Mutating a minibinder against a bacterial cyclophilin-like protein

The target is a bacterial cyclophilin TM1367-like domain-containing protein.

Target sequence: MSGNKIIIAAADITLEAELNGSETAKQIFDILPVEGRASVWGEEIYFEIPLQLAAESDARAEVNVGELGYWPTGSAFCIFFGPTPVSTGDKPQAYSPVNVFGQVVGDAKQLLAVADQTVVRVMPA

Starting minibinder sequence: RNYLVKLVVRGKEYAVEPSEKELRKIRKADSKYAEKNGWTFTDYGDELVLIAKNGVEFHVFVKEL

The predicted pose of the binder on its target:
């Protein structure tokens, strides 16, 4: 488990997350702070960040509630908090594999209240 | 068989190359998700269109490789 913590802020919601030990997590931490406008896609928020990474060997499309993923296709910081339009059950599903690089601490479903195009900011905790 | 799929959202394009099996799962999931959540889903074969309740449109263009 990574010792690195981050803050994700959108509207009046603030969440903590813990980064894991992956190369993706290290690269993302090194470019913080970042911000972008939330693209809402089911129970997922994503926004582009200035980082181009390839998929890691353990990239996966099916992830867990609260996981953070980097989506190489869109160079995007993704926050998963429930089913997406391509989910077949209750688990979040990305459109194509993501590098999972972290996990929200606490209740990620607070993000259900975030409107499309809301500014999302991410910074070191 | 593989497909070239372009997802278009708010004018941004994202390209993926799903297998036929993966694409069948996507079509089924889109339909079920729309029904459950009150979204609009239309499958034209070479184009899938989801319209969210907030009006955001997700267009998926499909070409067999």
């Amino acid at each position: 488990m990574s010792g690195n913590k981050i803050i994700i802020a959108a509207a009046d919601i603030t969440l903590e997350a813990e980064l894991n030990g992956s190369e993706t997590a290290k690269q993302i931490f090194d470019i913080l702070p970042v911000e972008g406008r939330a693209s809402v896609w089911g129970e997922e928020i994503y926004f582009e960040i200035p980082l181009q990474l390839a998929a890691e060997s353990d990239a996966r499309a099916e992830v867990n509630v609260g996981e953070l993923g980097y989506w190489p296709t869109g160079s995007a910081f993704c926050i998963f908090f429930g089913p997406t339009p391509v989910s077949t059950g209750d688990k979040p599903q990305a459109y194509s594999p993501v590098n999972v690089f972290g996990q929200v601490v606490g209740d990620a479903k607070q993000l259900l209240a975030v409107a499309d195009q809301t500014v999302v900011r991410v910074m070191p905790a | 068989r593989n497909y070239l799929v372009k997802l278009v959202v708010r004018g941004k394009e994202y390209a993926v190359e799903p297998s036929e099996k993966e694409l069948r799962k996507i079509r089924k999931a889109d339909s079920k998700y729309a029904e459950k959540n009150g979204w609009t889903f239309t499958d034209y074969g070479d184009e899938l269109v989801l319209i969210a309740k907030n009006g955001v449109e997700f267009h998926v263009f499909v070409k067999e490789l």

All structures and outcomes here are computed rather than measured, with each effect judged by comparing predicted interfaces.

Round 1 makes K12Y/K32Q in the starting design. Binder Lys12, on strand 2, forms a salt bridge with target Glu48, while Lys32, on the binder's helix, only grazes target Thr88. Predicted binding is greatly reduced, and the start remains the incumbent. The variant cannot be placed reliably on the target. Losing the charge pair is a plausible cause, but neither mutation is tested alone.

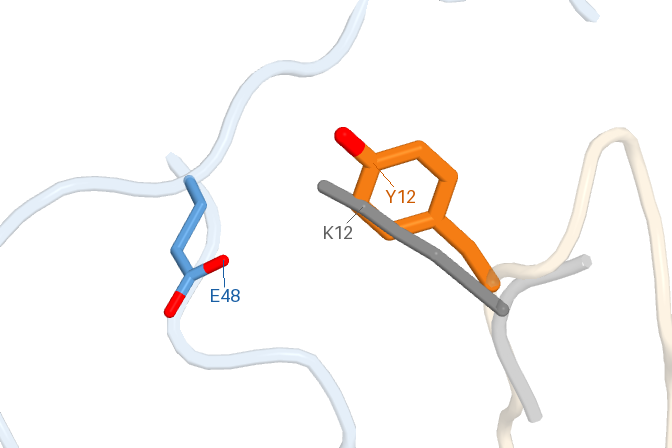
K12Y near target Glu48, overlaid on the earlier pose, with the old side chain gray, the new one orange and the target blue. Dashes in these pictures mark polar contacts in a single prediction; only those that persist from model to model count as bonds in the text.

Round 2 changes the binder's helix with D30M/Y33F. Asp30 makes a backbone-to-backbone hydrogen bond with target Pro85, and Tyr33 lies against the target loop of Pro83, Thr84 and Pro85. The variant ranks better and becomes the incumbent. Met30 keeps the hydrogen bond and also rests against Pro85, while Phe33 adds target Gly42 to the loop contacts. Less polar side chains may suit this proline-rich surface, though the binder's contacts around target Tyr95 also rearrange.

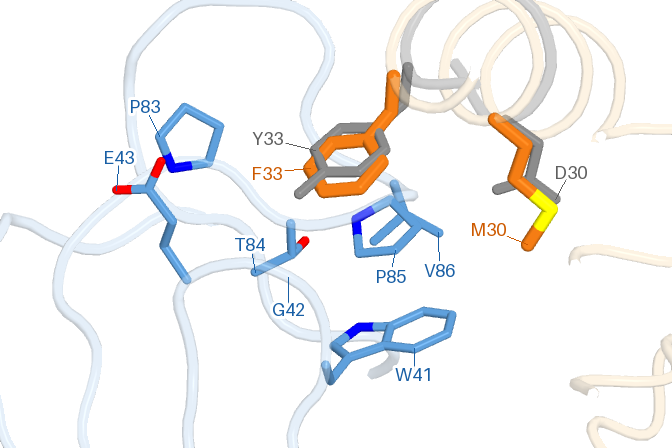
D30M/Y33F with target Trp41, Gly42 and the loop from Pro83 to Val86.

Round 3 tries V5G/F33M. Binder Val5, on strand 1, hydrogen-bonds through its backbone to target Tyr95, and Phe33 covers target Gly42 and Pro83 to Pro85. This design is predicted to bind far more weakly and is dropped. No dependable binding arrangement emerges. Glycine may destabilize the strand, and flexible methionine may be a poor substitute for a flat ring.

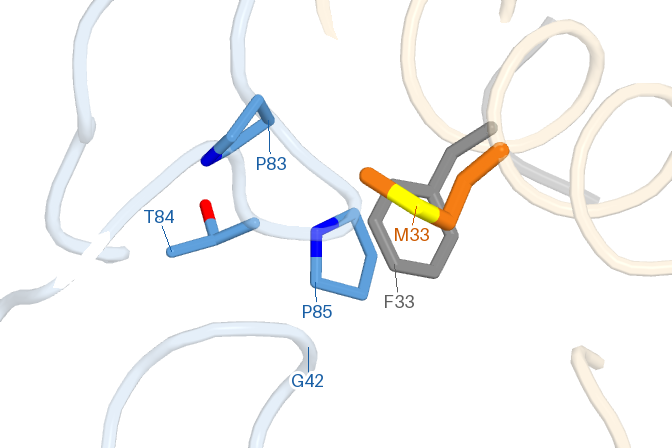
F33M overlaid on the earlier pose, with target Gly42, Pro83, Thr84 and Pro85.

In round 4 the mutations are A15E/V60Q. Binder Ala15, on strand 2, brushes target Thr73, and Val60, on strand 5, has no consistent partner on the target. Predicted binding is improved, so both are carried forward. Glu15 stays peripheral, whereas Gln60 lies against target Tyr95 and hydrogen-bonds to it. Glutamine has the reach and the amide that valine lacks, which makes it the likelier contributor, although the pairing leaves this unproven.

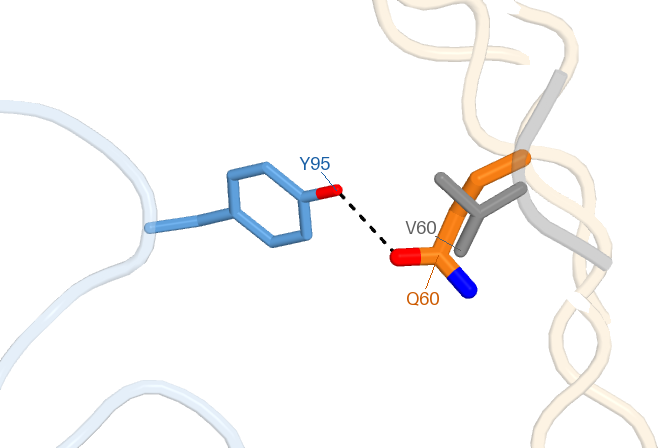
V60Q beside target Tyr95.

Round 5 introduces R10H/V16T. Arg10, in a binder loop, forms a salt bridge with target Asp116 and leans on target Gln117, while binder Val16, on strand 2, touches target Tyr95. The result ranks worse, and the incumbent stays. His10 hydrogen-bonds to Asp116 and Gln117 without a salt bridge, and Thr16 still meets Tyr95. The cost may come from weaker charge attraction, from a hydroxyl placed against an aromatic ring, or from both.

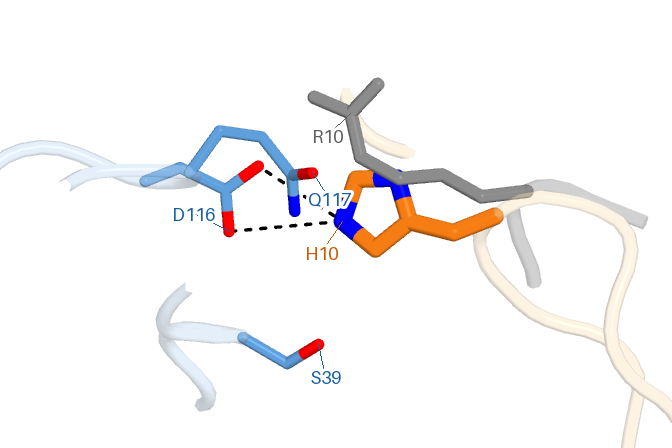
R10H with target Ser39, Asp116 and Gln117.

Round 6 brings P18F/M30E. Binder Pro18, on strand 2, makes no lasting contact with the target. Binder Met30 touches target Trp41, Pro85 and Tyr95 and holds the backbone bond to Pro85. The variant is predicted to bind more tightly and takes over as incumbent. Phe18 now reaches Tyr95, while Glu30 keeps the backbone bond and lies along target Pro85 and Val86. Removing a proline may help the strand, and glutamate can offer its methylene groups for packing while leaving its charge to water.

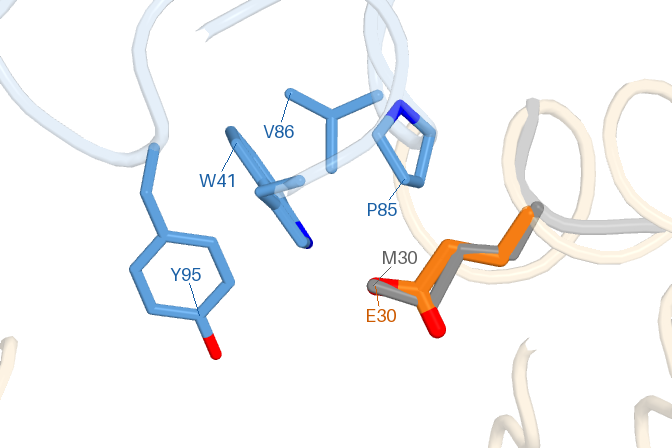
M30E among target Trp41, Pro85, Val86 and Tyr95.

Round 7 tests I51T/F58Y. Binder Ile51, on strand 4, has no regular target contact, and Phe58, on strand 5, sits against target Trp41. Predicted binding is essentially unchanged, so the incumbent is kept. Thr51 stays out of the interface, and Tyr58 retains Trp41 while hydrogen-bonding to the backbone of target Val40. The new bond may do little more than repay the cost of taking its partners out of water.

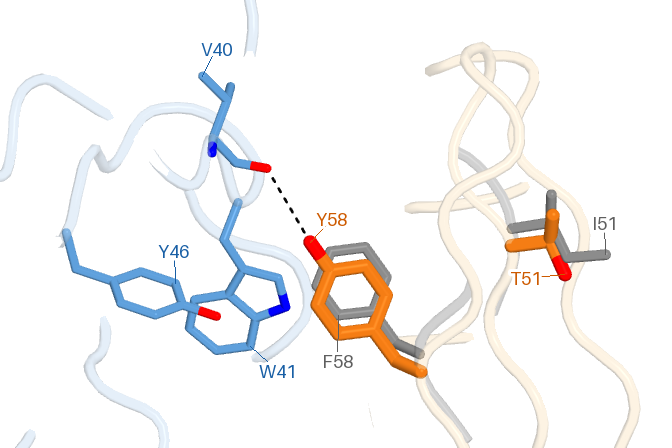
I51T/F58Y with target Val40, Trp41 and Tyr46.

Round 8 makes F18H/E30F. Binder Phe18 contacts target Tyr95, and Glu30 runs along target Pro85 and Val86. Predicted binding is reduced, and the pair is set aside. His18 still touches Tyr95, and Phe30 keeps the old contacts and adds target Trp41. However, binder Gln60 loses its hold on Tyr95, and binder Trp39 leaves target Gly42. A bulky ring at position 30 may gain its contact by displacing others, though the more polar His18 could also contribute.

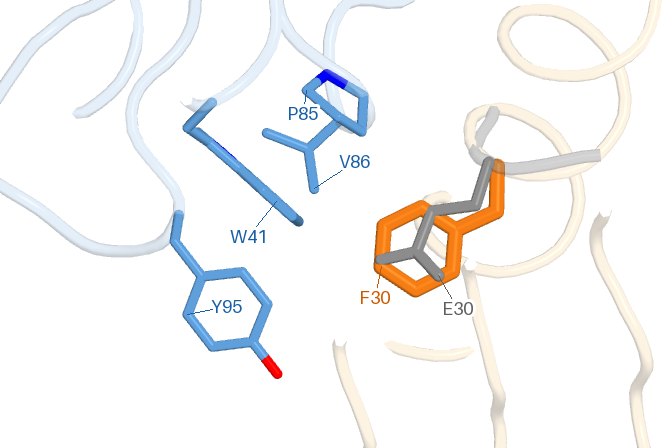
E30F with target Trp41, Pro85, Val86 and Tyr95.

In round 9, E15D/F33Y shortens binder Glu15, which skims target Thr73, and restores a hydroxyl to the ring lying over target Gly42 and Pro83 to Pro85. The design ranks about level with the incumbent and is not adopted. Asp15 remains marginal, and Tyr33 touches only target Thr84 and Pro85. Either ring seems acceptable here, which cautions against crediting round 2 to Y33F alone.

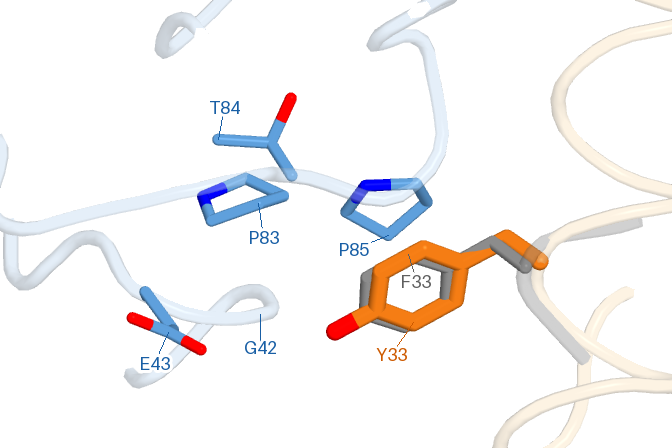
F33Y with target Gly42, Glu43 and Pro83 to Pro85.

Round 10 tries A29S/Q60F. Ala29, on the binder's helix, meets target Val86, and binder Gln60 both touches and hydrogen-bonds to target Tyr95. The variant is predicted to bind more weakly and is discarded. Ser29 still meets Val86, but binder Glu30 no longer does. Phe60 contacts target Trp41 and Tyr95 without the hydrogen bond. Losing that bond and setting a polar group beside valine are both plausible penalties.

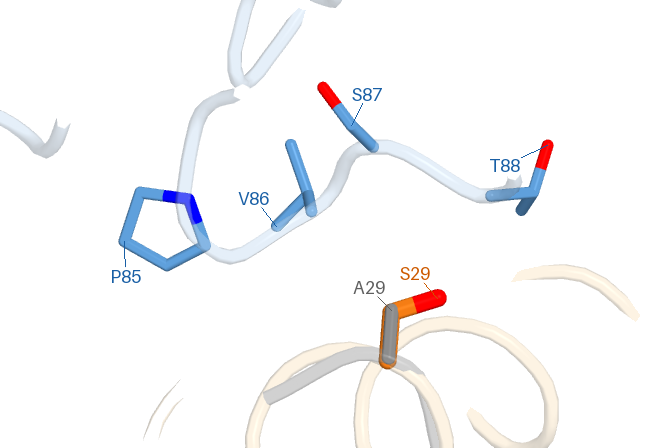
A29S beside the target stretch from Pro85 to Thr88.

Round 11 applies E30L/F33H to the binder's helix, where Glu30 contacts target Pro85 and Val86, and Phe33 spans target Gly42 and Pro83 to Pro85. It ranks worse, leaving the incumbent in place. Leu30 reproduces the glutamate's contacts, but His33 retains only Pro85, and binder Trp39 loses Gly42. The smaller, more polar ring probably covers this surface less well.

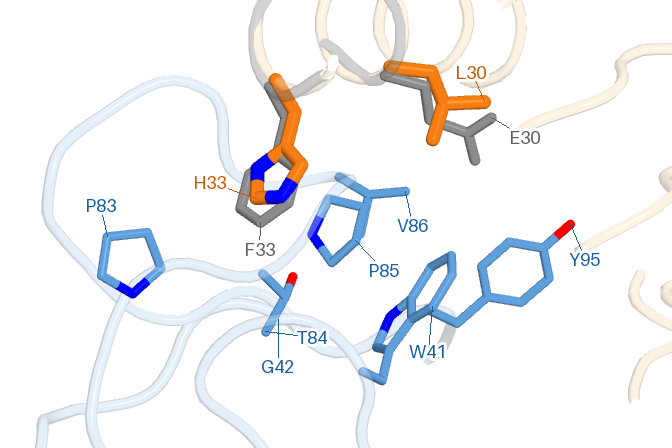
E30L/F33H with target Trp41, Gly42, Pro83 to Val86 and Tyr95.

Round 12 stays on the helix with A29V/F33T. Binder Ala29 sits against target Val86, and Phe33 against target Gly42 and Pro83 to Pro85. Predicted binding is sharply reduced, and neither mutation is kept. The modelled complex is too uncertain for contacts to be read. Threonine may be too small to replace the ring, valine may crowd the target, and both are beta-branched residues that helices tend to disfavor.

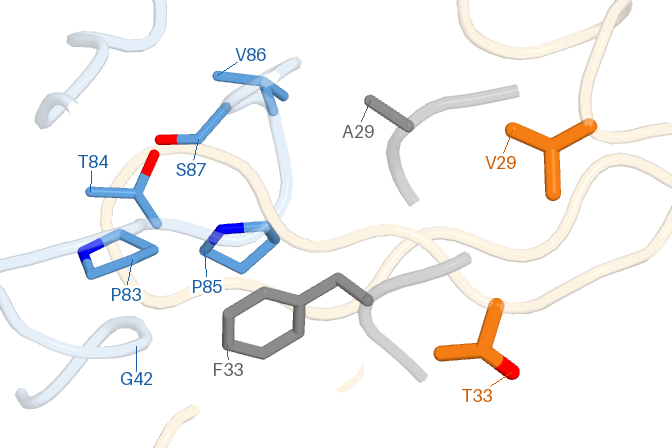
A29V/F33T overlaid on the earlier pose, with target Gly42 and Pro83 to Ser87.

Round 13 enlarges two binder rings with F33W/F58W. Phe33 lies over target Gly42 and Pro83 to Pro85, and Phe58 against target Trp41. There is no appreciable change in predicted binding, and the incumbent stands. Trp33 keeps the same partners and Trp58 adds target Tyr46, while binder Trp39 loses Gly42. Both sites appear to have room for a larger aromatic, with no net benefit from the pair.

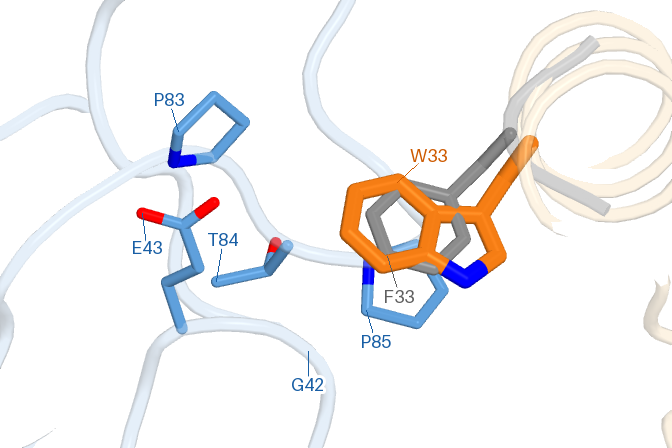
F33W with target Gly42, Glu43 and Pro83 to Pro85.

Round 14 makes V9W/R10H. Binder Val9, on strand 1, scarcely reaches target Tyr46, while Arg10 pairs with target Asp116 and touches target Gln117. The variant ranks about the same and is not carried forward. Trp9 settles against target Trp41 and Tyr95. His10 contacts target Ser39 and Val40 and hydrogen-bonds to Tyr46 and Asp116. These additions may offset the missing salt bridge, or R10H may be mild in itself, with V16T responsible for the decline in round 5.

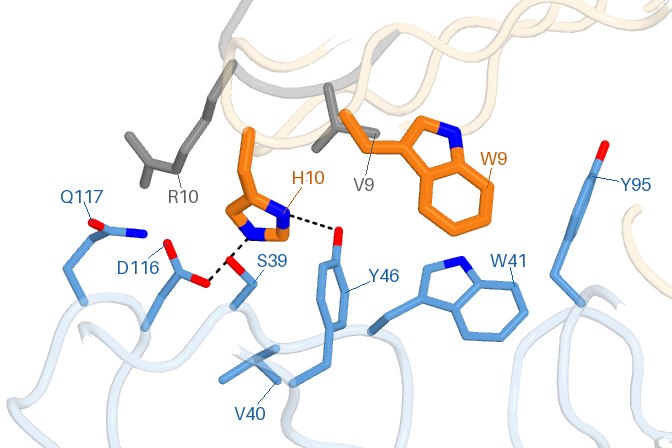
V9W/R10H with target Ser39 to Trp41, Tyr46, Tyr95, Asp116 and Gln117.

Round 15 tests V5A/F18V. Binder Val5 by now only brushes target Tyr95, whereas Phe18 rests against it. Predicted binding is about unchanged, and the incumbent is retained. Both new residues make only glancing contact with Tyr95, but binder Ile26 now reaches it and binder Leu7 meets target Trp71, perhaps in compensation. The salt bridge from binder Lys12 to target Glu48 also disappears, so neither that bridge nor a ring at position 18 seems indispensable.

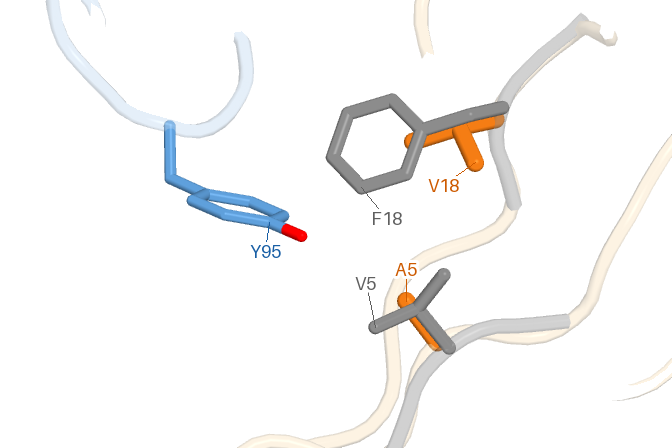
V5A/F18V around target Tyr95.

In round 16 the pair is E30I/L50F. Binder Glu30 lies along target Pro85 and Val86, and Leu50, on strand 4, also touches Pro85. The design ranks far worse and is dropped. Ile30 keeps the backbone bond and Val86 but no longer packs against Pro85, and Phe50 adds target Trp41. Binder Phe33 and Trp39 both lose target Gly42, and Trp39 loses Pro85 too. Branching at position 30 or bulk at position 50 may disturb the fit around the target loop.

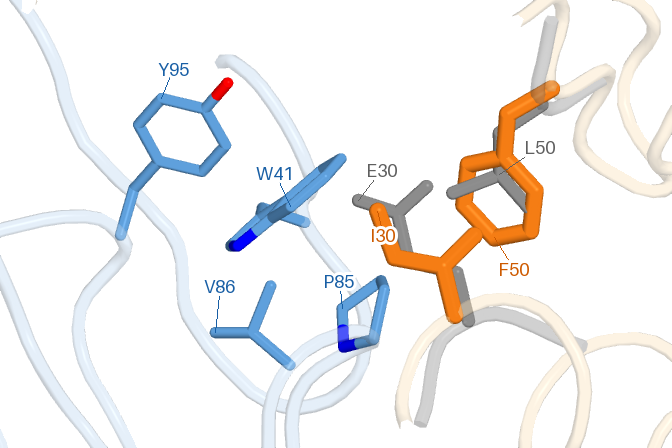
E30I/L50F with target Trp41, Pro85, Val86 and Tyr95.

Round 17 introduces K12R/F33Q. Binder Lys12 pairs with target Glu48, and Phe33 covers target Gly42 and Pro83 to Pro85. The variant is predicted to bind much more weakly, so the incumbent remains. The binder shifts on the target, leaving Arg12 without a stable partner and Gln33 against target Ser96. Since arginine preserves the charge, loss of the ring is the more tempting explanation, but the two effects cannot be separated.

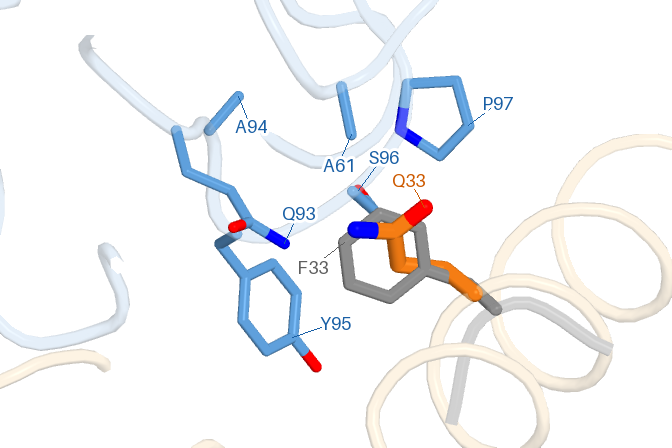
F33Q with the old binder overlaid on the new pose, near target Ala61 and Gln93 to Pro97.

The best design overall is the incumbent from round 6, which differs from the start by A15E/P18F/D30E/Y33F/V60Q. It ranks far better than the start, and its interface is predicted with confidence.

Final sequence: RNYLVKLVVRGKEYEVEFSEKELRKIRKAESKFAEKNGWTFTDYGDELVLIAKNGVEFHQFVKEL

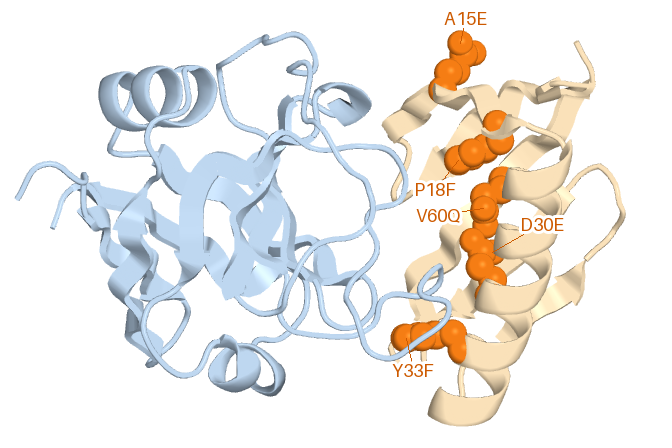
The whole final complex, with the target pale blue, the binder pale orange and the side chains that differ from the start as orange spheres.

The predictions favor a binder that fits closely around the target loop from Pro83 to Val86. Binder position 33 is best served by a large aromatic: phenylalanine, tyrosine and tryptophan appear in similarly ranked designs, while every variant with methionine, histidine, threonine or glutamine there ranks lower, always alongside a second mutation. Binder Ile26, a small Ala29, Trp39 and Leu50 supply the surrounding nonpolar surface. Position 30 bonds to target Pro85 through its backbone with every side chain tried, and glutamate and methionine, both unbranched near the backbone, appear in the improved designs.

Around target Tyr95, the predictions favor nonpolar binder residues at positions 7, 16 and 18, together with a hydrogen-bonding glutamine at 60. An aromatic at binder position 58 meets target Trp41, and binder Tyr14, never varied, covers target Trp71, Thr73 and Gly74. Binder Arg10 and Lys12 complement target Asp116 and Glu48, although each salt bridge is absent from a variant that ranks about as well. As far as paired mutations can show, the changes to avoid are losing the large ring at 33, adding bulky hydrophobic residues at 30 and 50 together, putting glycine in strand 1, and placing polar groups at the nonpolar contacts of 16 and 29.